Minibinder against a bacterial cyclic nucleotide-binding domain: what each change does at the interface

The target is a cyclic nucleotide-binding domain-containing protein from bacteria, and the sequence shown may be one domain of it. The binder is a 63-residue minibinder. Everything said here about structure or binding comes out of a prediction model; none of it has been measured at the bench.

Target sequence: MEIGRAITERAEMLENTSLSMEFTWAELLDLSRYMGTVKYKKGTTVFEEGDRDIFMCVVVKGGVNIMKRDEHLAAKHVTAIGVGKVIGEMSMIDGNPRSAAAIAAADTILVTMSKESMDLLFKEKPYVGLKLLKKIAFSMSQRLRQTTGVLVDYLEKSQLL

Starting binder sequence: DDVEYDLTMPKDLEDAVKEFGKKHGVSVYIEEIPDDITAYISTDDPDKFRDFLREFGEYLRSQ

Predicted structure:
């Protein structure tokens, strides 16, 4: 088609996730022009702790395990990220290196956006960029609520509350 | 291939993405679309892919 197969396929994959709520089809196509798609086989490293390449991803198939090394260099599983969820959004906002590693938990498809592409999106399509930023903010807010809940449960079990 | 990647970008980056693909030994195929290109990148070697991404990203930032 005149738009391109890759752009249409990304928009279709995004449309099948909760991230697409509040985007029209035309807005998903606009968004997809600033994105990429990567496919990983199970067990492939998506990024390593300390990597300075800044991109965010949306999981559209499969999933990703977030891993962090302890003081003995043993990888500890922190969390699993599934379809419709965002990875790497914090680095996109604050510019810091990856705080953990990400490993494909299954054969996985990610729709990606680099920092540079996001900046261009904000300049060229600010209304679509605003919607995306609100989705990122919502994702961060939900993650904070989850973490706070885990902390309260821990304090209760250790009788510190 | 262990990694398959596609990325849409402004058309004036076509020579650069091909050059970085050659440098890192990853396959690059270009699809032209109005005003842009989509680069299709594949490799059996995830380490080559990560090196390609890192250096191409550094190039884009250095303009």
């Amino acid at each position: 088609m005149e738009i391109g197969r890759a752009i249409t396929e990304r928009a279709e994959m995004l449309e099948n996730t909760s991230l697409s709520m509040e985007f029209t089809w035309a807005e998903l196509l606009d968004l997809s022009r600033y994105m990429g798609t990567v496919k990983y086989k199970k067990g492939t490293t998506v990024f390593e702790e300390g990597d300075r390449d800044i991109f965010m991803c949306v999981v559209v198939k499969g999933g990703v395990n977030i891993m962090k090394r302890d003081e003995h260099l043993a990888a500890k599983h922190v969390t699993a990220i599934g379809v419709g969820k965002v990875i790497g959004e914090m680095s996109m906002i604050d510019g810091n290196p990856r705080s953990a590693a990400a490993i494909a938990a299954a054969d996985t498809i990610l729709v990606t956006m680099s920092k540079e592409s996001m900046d261009l999106l904000f300049k060229e399509k600010p209304y679509v960029g605003l919607k995306l930023l609100k989705k990122i903010a919502f994702s961060m807010s939900q993650r904070l609520r989850q973490t706070t809940g885990v902390l309260v449960d821990y304090l209760e079990k250790s009788q510190l509350l | 291939d262990d990694v398959e990647y596609d990325l849409t970008m402004p058309k004036d980056l076509e020579d650069a993405v091909k050059e970085f693909g050659k440098k890192h030994g990853v396959s690059v195929y270009i699809e032209e679309i109005p005003d842009d290109i989509t680069a299709y990148i594949s490799t059996d070697d995830p380490d080559k892919f990560r090196d390609f991404l890192r250096e191409f990203g550094e190039y884009l930032r250095s303009q």

In the starting design, the binder's first strand runs along the target strand from Gly36 to Tyr40. Binder Glu4 and Asp6 pair backbone to backbone with target Lys39 and Thr37, while Val3 sits against Tyr40 and Tyr5 against Thr37 and Val38. Asp6 also forms a salt bridge with target Arg10. The binder's second helix adds Phe49 over Val38 and Tyr40, Pro46 by Thr44, Arg54 by Asp53, and Arg61 in a salt bridge with Glu116. Binder Asp36, on the third strand, pairs with target Arg33. Each mutant below is compared with the incumbent, meaning the best design so far.

1. Re: Asp6→Asn + Leu7→Lys on this binder — it is predicted to bind the target much more loosely, so the incumbent stays. Both residues are on the first strand. Asp6 holds Arg10 through its charge and pairs with Thr37 through its backbone; Leu7 only grazes Arg10, Met35 and Gly36. The mutant can't be placed with confidence, so its new contacts can't be read and the cause stays open.

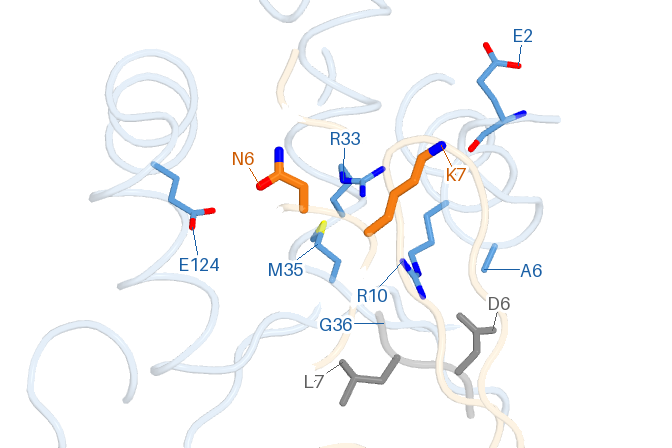
Asp6→Asn and Leu7→Lys laid onto the earlier design's pose, old side chains gray, new ones orange, and target residues including Arg10, Met35 and Gly36 blue. The close-ups each come from a single predicted structure, whose polar contacts are dashed; the discussion ignores those that don't recur across predictions.

2. With Val3→Asp + Ile33→Tyr + Thr38→Glu, binding is predicted to weaken greatly, and the incumbent stays. On the first strand, Val3 leaves Tyr40 and Asp3 merely brushes Lys39. Loop residue Tyr33 settles against Glu2, Ile3 and Gly4, and Glu38 on the third strand reaches the backbone of Ala6 and Ile7. Glu4 gains a salt bridge with Lys39, but Pro46 loses Thr44. One likely factor is that a small charged Asp replaces Val's greasy contact with the Tyr40 ring.

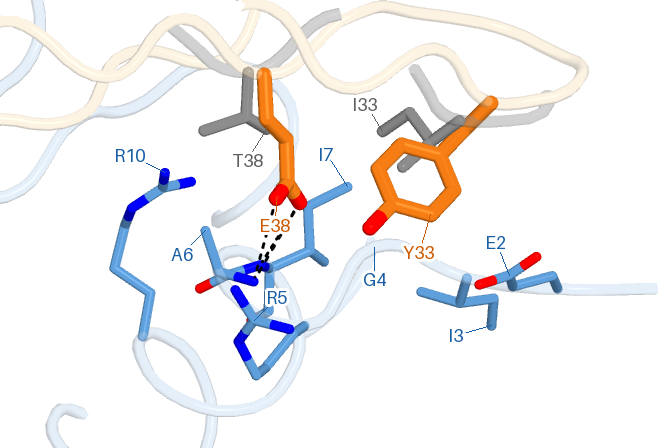
Thr38→Glu and Ile33→Tyr near target residues Glu2, Ile3, Gly4, Ala6 and Ile7.

3. Against the incumbent, Glu31→Leu + Tyr40→His + Arg54→Tyr likely loses on binding by a wide margin, and isn't carried forward. Glu31 (second strand) and Tyr40 (third strand) make only light touches, to target Arg5 and Ala6, and their replacements make none that last. On the second helix, Arg54 sits against Asp53, while Tyr54 turns up against Arg52. Tyr5 gains Gly36 as Asp6 loses its side contact with Thr37. Arg54's positive charge suits Asp53 and Tyr has none to offer, which may be part of the loss.

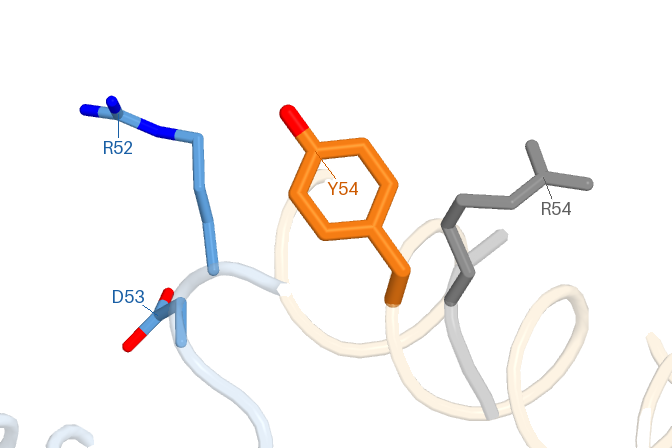
Arg54→Tyr beside target residues Arg52 and Asp53.

4. Re: Thr8→Val + Glu31→Asp + Phe49→Val on this binder — it is predicted to bind the target much more loosely, leaving the incumbent in place. Thr8, on the first strand, touches Ile7 and Arg33, hydrogen-bonds to Arg10 and pairs with the Met35 backbone; Val8 keeps only Ile7. Asp31 loses the light touch on Arg5. On the second helix, Val49 no longer reaches Val38 or Tyr40, although Tyr5 gains a hydrogen bond to Thr112. Val is much smaller than Phe, so an unfilled hydrophobic patch is a reasonable suspect.

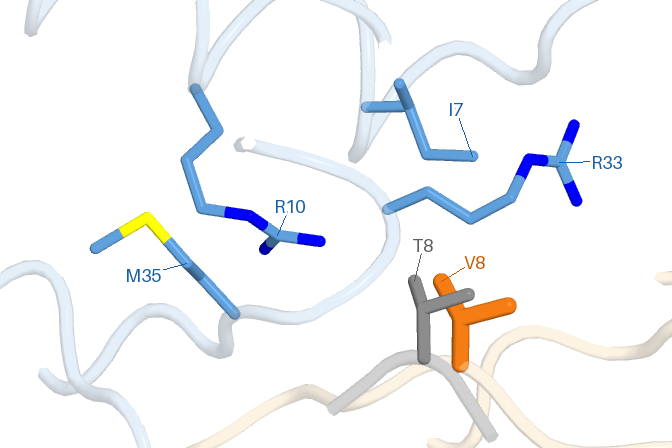
Thr8→Val near target residues Ile7, Arg10, Arg33 and Met35.

5. With Thr8→Trp + Phe49→Arg + Arg50→Ile, binding is predicted to weaken greatly, so the incumbent stays. Before the change, Thr8 has the contacts just described, Phe49 covers Val38 and Tyr40, and Arg50, next to it on the helix, skims the loop from Thr45 to Asp53. The model can't settle on a placement for the mutant, so nothing can be said about new contacts. A charged Arg in Phe49's greasy spot probably doesn't help, but three changes come together here.

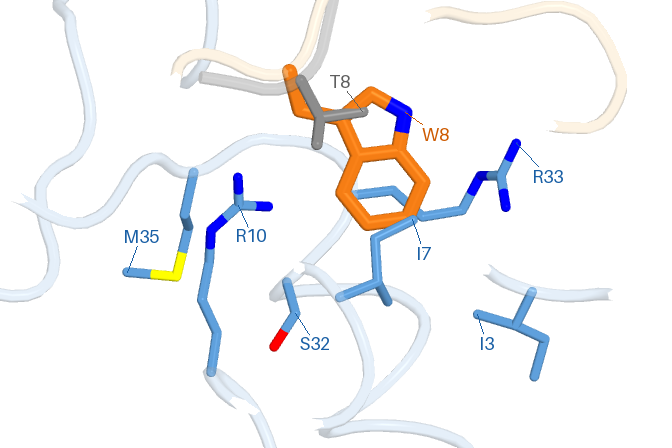
Thr8→Trp laid onto the earlier design's pose, near target residues Ile7, Arg10, Arg33 and Met35.

6. Against the incumbent, Pro46→Asp + Arg54→His likely loses on binding, and the incumbent stays. Both positions are on the second helix. Pro46 rests against Thr44 and Arg54 against Asp53; Asp46 and His54 keep the same neighbors but only skim them. The thinner contact at both sites probably contributes, and the pair can't be split.

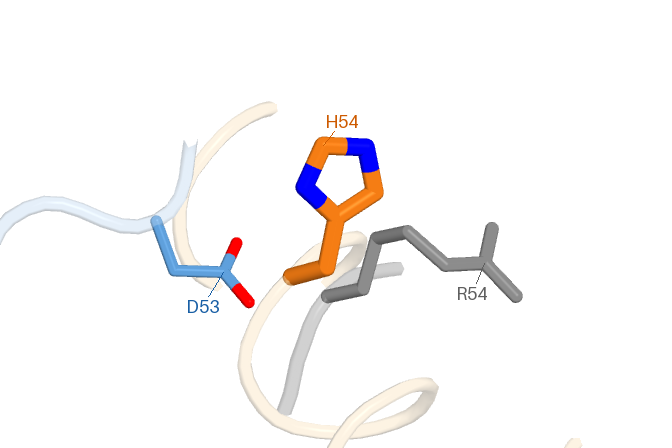
Arg54→His beside target residue Asp53.

7. Re: Tyr40→Trp + Arg54→His + Arg61→His on this binder — it is predicted to bind the target more loosely, and isn't kept. Two sites actually look busier: Trp40 sits more firmly against Ala6, and His54 hydrogen-bonds to Asp53. Near the end of the second helix, His61 still leans on Glu116 but loses Arg61's salt bridge. That lost charge pairing is the most visible cost, though not a proven cause.

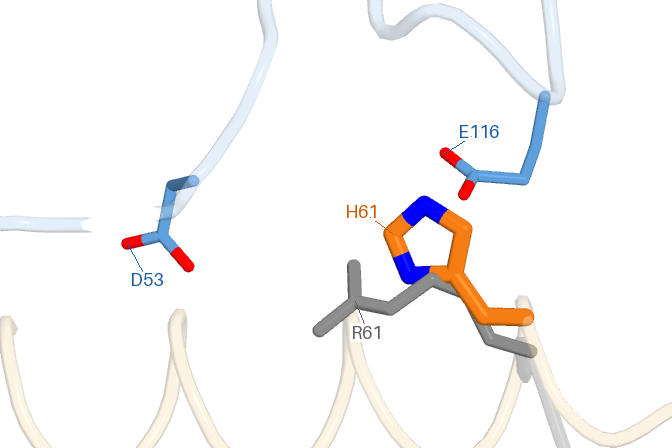
Arg61→His near target residues Asp53 and Glu116.

8. With Asp6→Asn + His24→Asn + Ile33→Leu, binding is predicted to improve, and this mutant becomes the new incumbent. Asn6 swaps the salt bridge with Arg10 for a hydrogen bond and keeps its backbone pairing with Thr37. Residue 24, on the first helix, has no lasting target contact before or after. Leu33 grazes Ile3, Gly4 and Ile7 much as Ile33 does, and adds Glu2. The contacts don't explain the gain, and no single change can claim it. Asn6 also appears in the first mutant, so its effect seems to depend on what accompanies it.

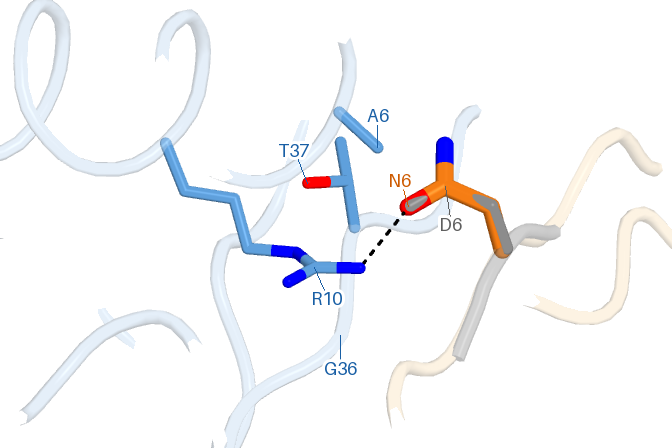
Asp6→Asn near target residues Ala6, Arg10, Gly36 and Thr37.

9. Against the incumbent, Glu31→Gln + Pro46→Thr + Arg54→His likely loses on binding by a wide margin, so the incumbent stays. Gln31 brushes Glu2 and Arg5 where Glu31 brushes Gly4 and Arg5. Thr46 only skims Thr44, and His54 gains a hydrogen bond to Asp53. The clearest loss is Pro46's firmer contact, as with Asp46 earlier, yet that seems small for so large a drop.

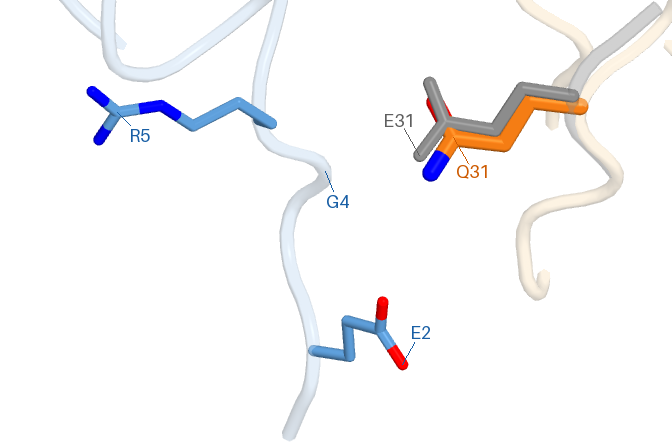
Glu31→Gln near target residues Glu2, Gly4 and Arg5.

10. Re: Asn6→Asp + Asp36→Phe on this binder — it is predicted to bind the target more loosely, and the incumbent holds. Asp6 recovers the salt bridge with Arg10 and still pairs with Thr37. On the third strand, Phe36 lies against Arg33, but the salt bridge Asp36 makes there is gone. Losing a negative charge opposite Arg33 is a plausible cost, though the two changes aren't separated.

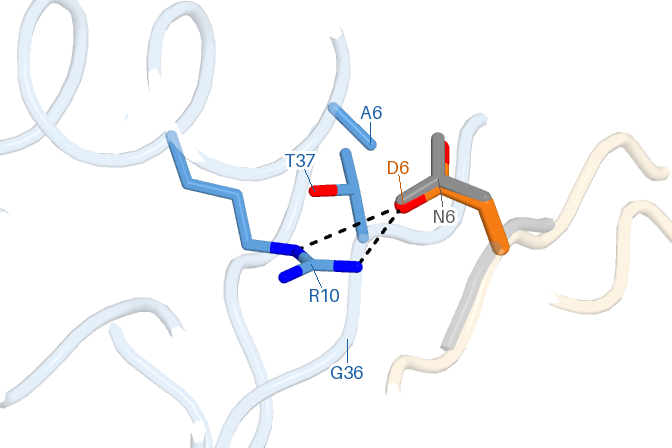
Asn6→Asp near target residues Ala6, Arg10, Gly36 and Thr37.

11. With Leu7→Lys + Leu60→Gln, binding is predicted to improve, and this mutant is the new incumbent. Leu7 barely meets Arg10, Met35 and Gly36; Lys7 sits against Gly36 and hydrogen-bonds to Ser114 and Ser117. On the second helix, Gln60 keeps Leu60's place against Glu116. A polar, reaching side chain likely suits those two serines better than Leu, but Gln60 may share the credit. Lys7 next to Asn6 fails in the first mutant, so the surroundings matter.

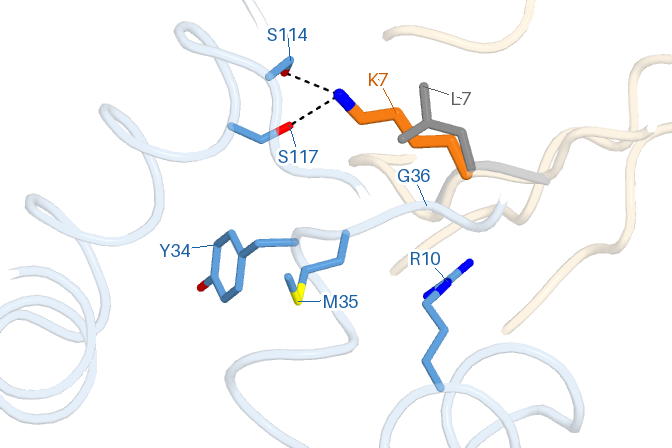
Leu7→Lys near target residues Tyr34, Gly36, Ser114 and Ser117.

12. Against the incumbent, Phe49→Ala + Arg50→His + Gln60→Thr likely loses on binding by a wide margin, and the incumbent stays. Ala49 drops Phe49's contact with Val38. Arg50 has a salt bridge with Asp51 and a hydrogen bond to the Thr45 backbone, while His50 only grazes that loop. Thr60 still touches Glu116. Elsewhere, Val3 loses Tyr40, Pro46 loses Thr44 and Lys7 loses Ser117. Ala is probably too small to cover Val38.

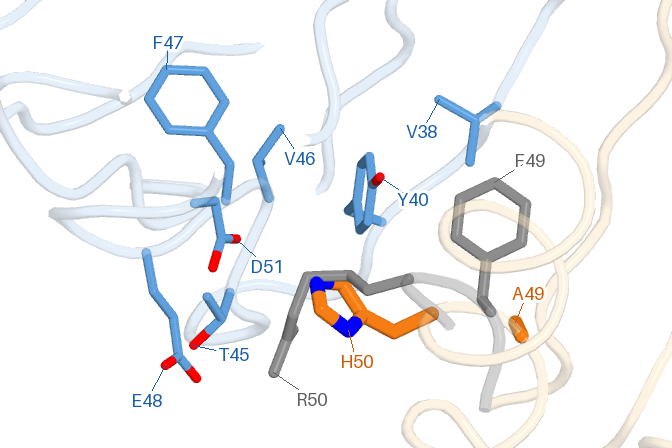
Arg50→His and Phe49→Ala near target residues Val38, Tyr40, Thr45 and Asp51.

13. Re: Asn6→Asp + Lys7→Glu on this binder — it is predicted to bind the target much more loosely, so nothing changes. The incumbent's Asn6 hydrogen-bonds to Arg10, and Lys7 to Ser114 and Ser117. The model finds no dependable placement for the mutant. Asp6 is placed without trouble beside Leu7 in earlier designs, so Glu7, or two neighboring negative charges, is the likelier problem.

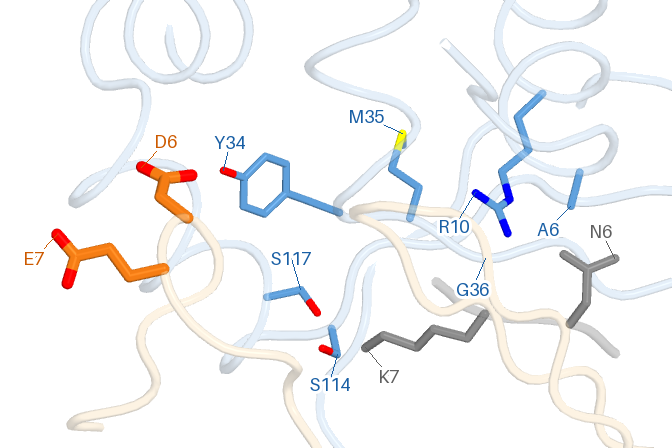
Lys7→Glu and Asn6→Asp laid onto the earlier design's pose, near target residues Arg10, Gly36, Ser114 and Ser117.

14. With Glu4→Asp + Pro10→Lys, binding is predicted to weaken greatly, and the incumbent stays. Glu4 pairs with Lys39 through its backbone, and Pro10, at the far end of the first strand, rests against Leu120. The mutant's position is too uncertain to interpret. Asp is a mild swap for Glu, and the contacts don't show which change does the damage.

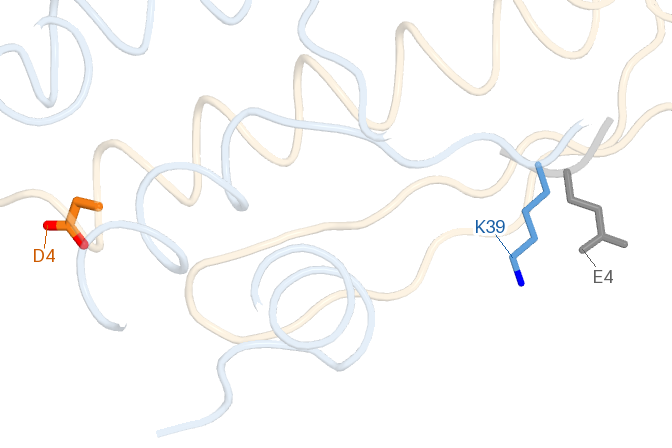
Glu4→Asp laid onto the earlier design's pose, near target residue Lys39.

15. Against the incumbent, Asp1→Ser + Asp47→Arg likely ties on binding, so the incumbent stays. Residue 1 skims Lys41 either way, and residue 47, on the outer part of the second helix, has no lasting target contact either way. Lys7 loses its hydrogen bond to Ser114. Changes at two sites that do little at the interface would be expected to matter little.

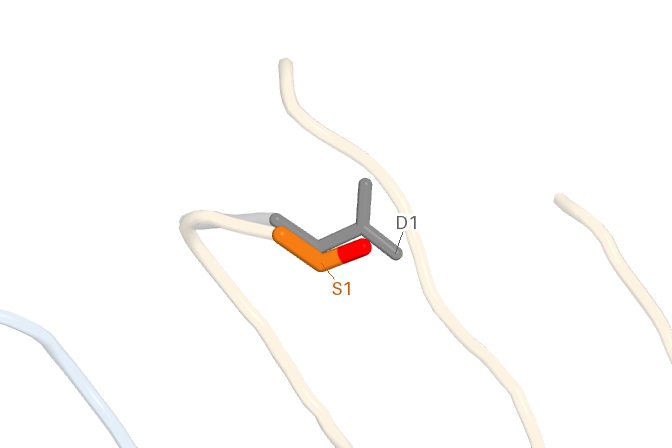
Asp1→Ser, with no target residue close enough to be drawn.

16. Re: Glu4→Asp + Leu33→Val + Phe49→Arg on this binder — it is predicted to bind the target much more loosely, and isn't carried forward. Glu4 pairs with the Lys39 backbone, Leu33 grazes Ile3, Gly4 and Ile7, and Phe49 covers Val38. Again the predicted placement can't be trusted, so the new contacts are unknown. Arg49 puts a charge where a greasy ring sits, a likely handicap, but Asp4 is also in the mix.

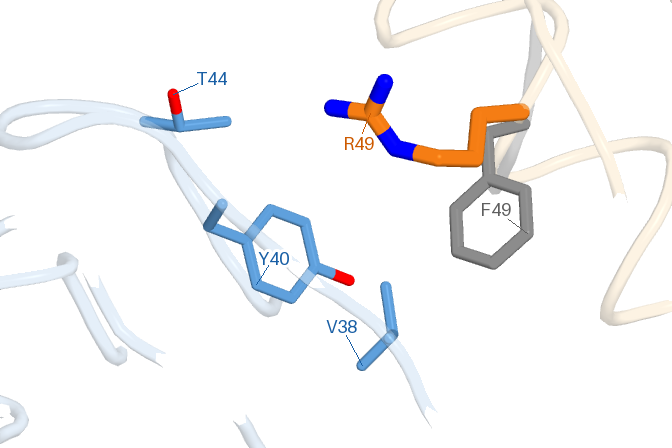
Phe49→Arg laid onto the earlier design's pose, near target residues Val38, Tyr40 and Thr44.

17. With Asn6→Tyr + Pro10→Tyr + Arg61→Ser, binding is predicted to weaken greatly, leaving the incumbent in place. Asn6 hydrogen-bonds to Arg10, Pro10 touches Leu120, and Arg61 has its salt bridge with Glu116. The mutant has no reliable placement. Ser can't supply the positive charge that Glu116 pairs with, which may contribute, but the three changes can't be told apart.

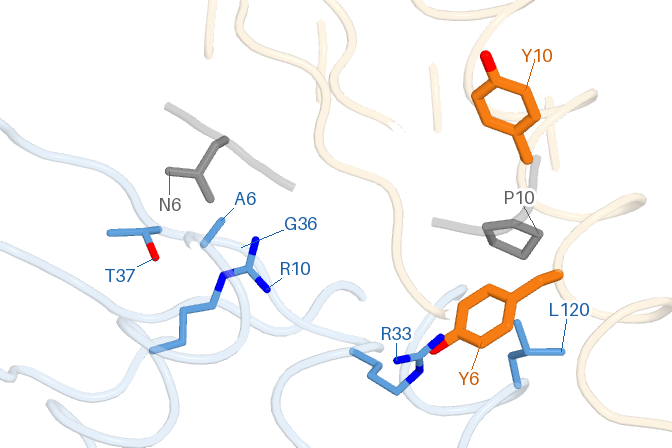
Asn6→Tyr and Pro10→Tyr laid onto the earlier design's pose, near target residues Arg10, Thr37 and Leu120.

18. Against the incumbent, Asp1→Ser + Phe20→Leu + Asp47→Arg likely wins on binding, and it takes over as incumbent. Ser1 and Arg47 together only tie, so Phe20→Leu makes the difference in their company. Yet residue 20, on the first helix, has no lasting target contact before or after. Arg47 now grazes Glu48, Leu33 meets Gly4 and Arg50 meets Phe47, while Lys7 loses Ser114 and Thr8 loses Arg10 and Arg33. The contacts don't settle why this helps; an effect on the binder's own packing is possible.

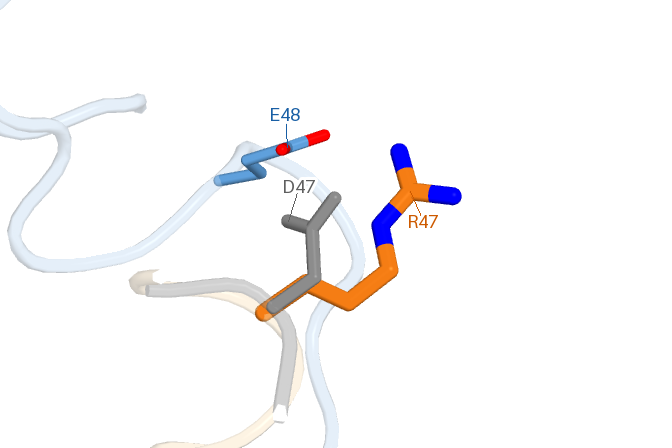
Asp47→Arg near target residue Glu48.

That last mutant is the best design overall. It carries eight changes from the start and is predicted to bind far better than it.

Final binder sequence: SDVEYNKTMPKDLEDAVKELGKKNGVSVYIEELPDDITAYISTDDPRKFRDFLREFGEYQRSQ

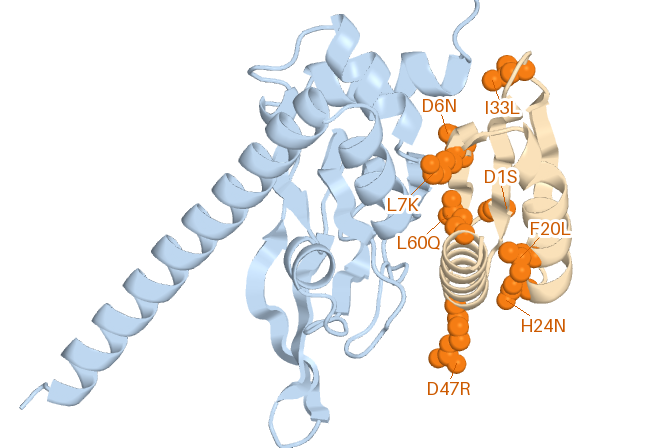
The whole final complex, target pale blue and binder pale orange, with the side chains that differ from the start as orange spheres.

So what does this target want from a binder? The predictions favor a first strand that pairs along the target edge, with Asp2, Glu4 and Asn6 meeting the backbones of Lys41, Lys39 and Thr37. Val3 and Tyr5 offer hydrophobic or aromatic surface to Tyr40, Gly36 and Val38. Position 6 takes Asp or Asn, since both can engage Arg10, while Tyr appears only in a failed combination. At position 7, a long polar Lys looks useful near Ser117 once the surroundings allow it, and Glu is best avoided.

On the second helix, keep Phe49 over Val38: Val, Ala and Arg there all come with large predicted losses, though always alongside other changes. Keep positive charge at Arg50 for Glu48 and Asp51, and at Arg61 for Glu116. Pro46 is worth keeping against Thr44, and Asp36 is a sensible partner for Arg33, with the same caution about combined changes. Glu4→Asp and replacements of Pro10 also appear only in mutants that fail badly, so leave both alone unless tested singly. Finally, don't ignore residues away from the interface: Phe20→Leu helps in the predictions without touching the target.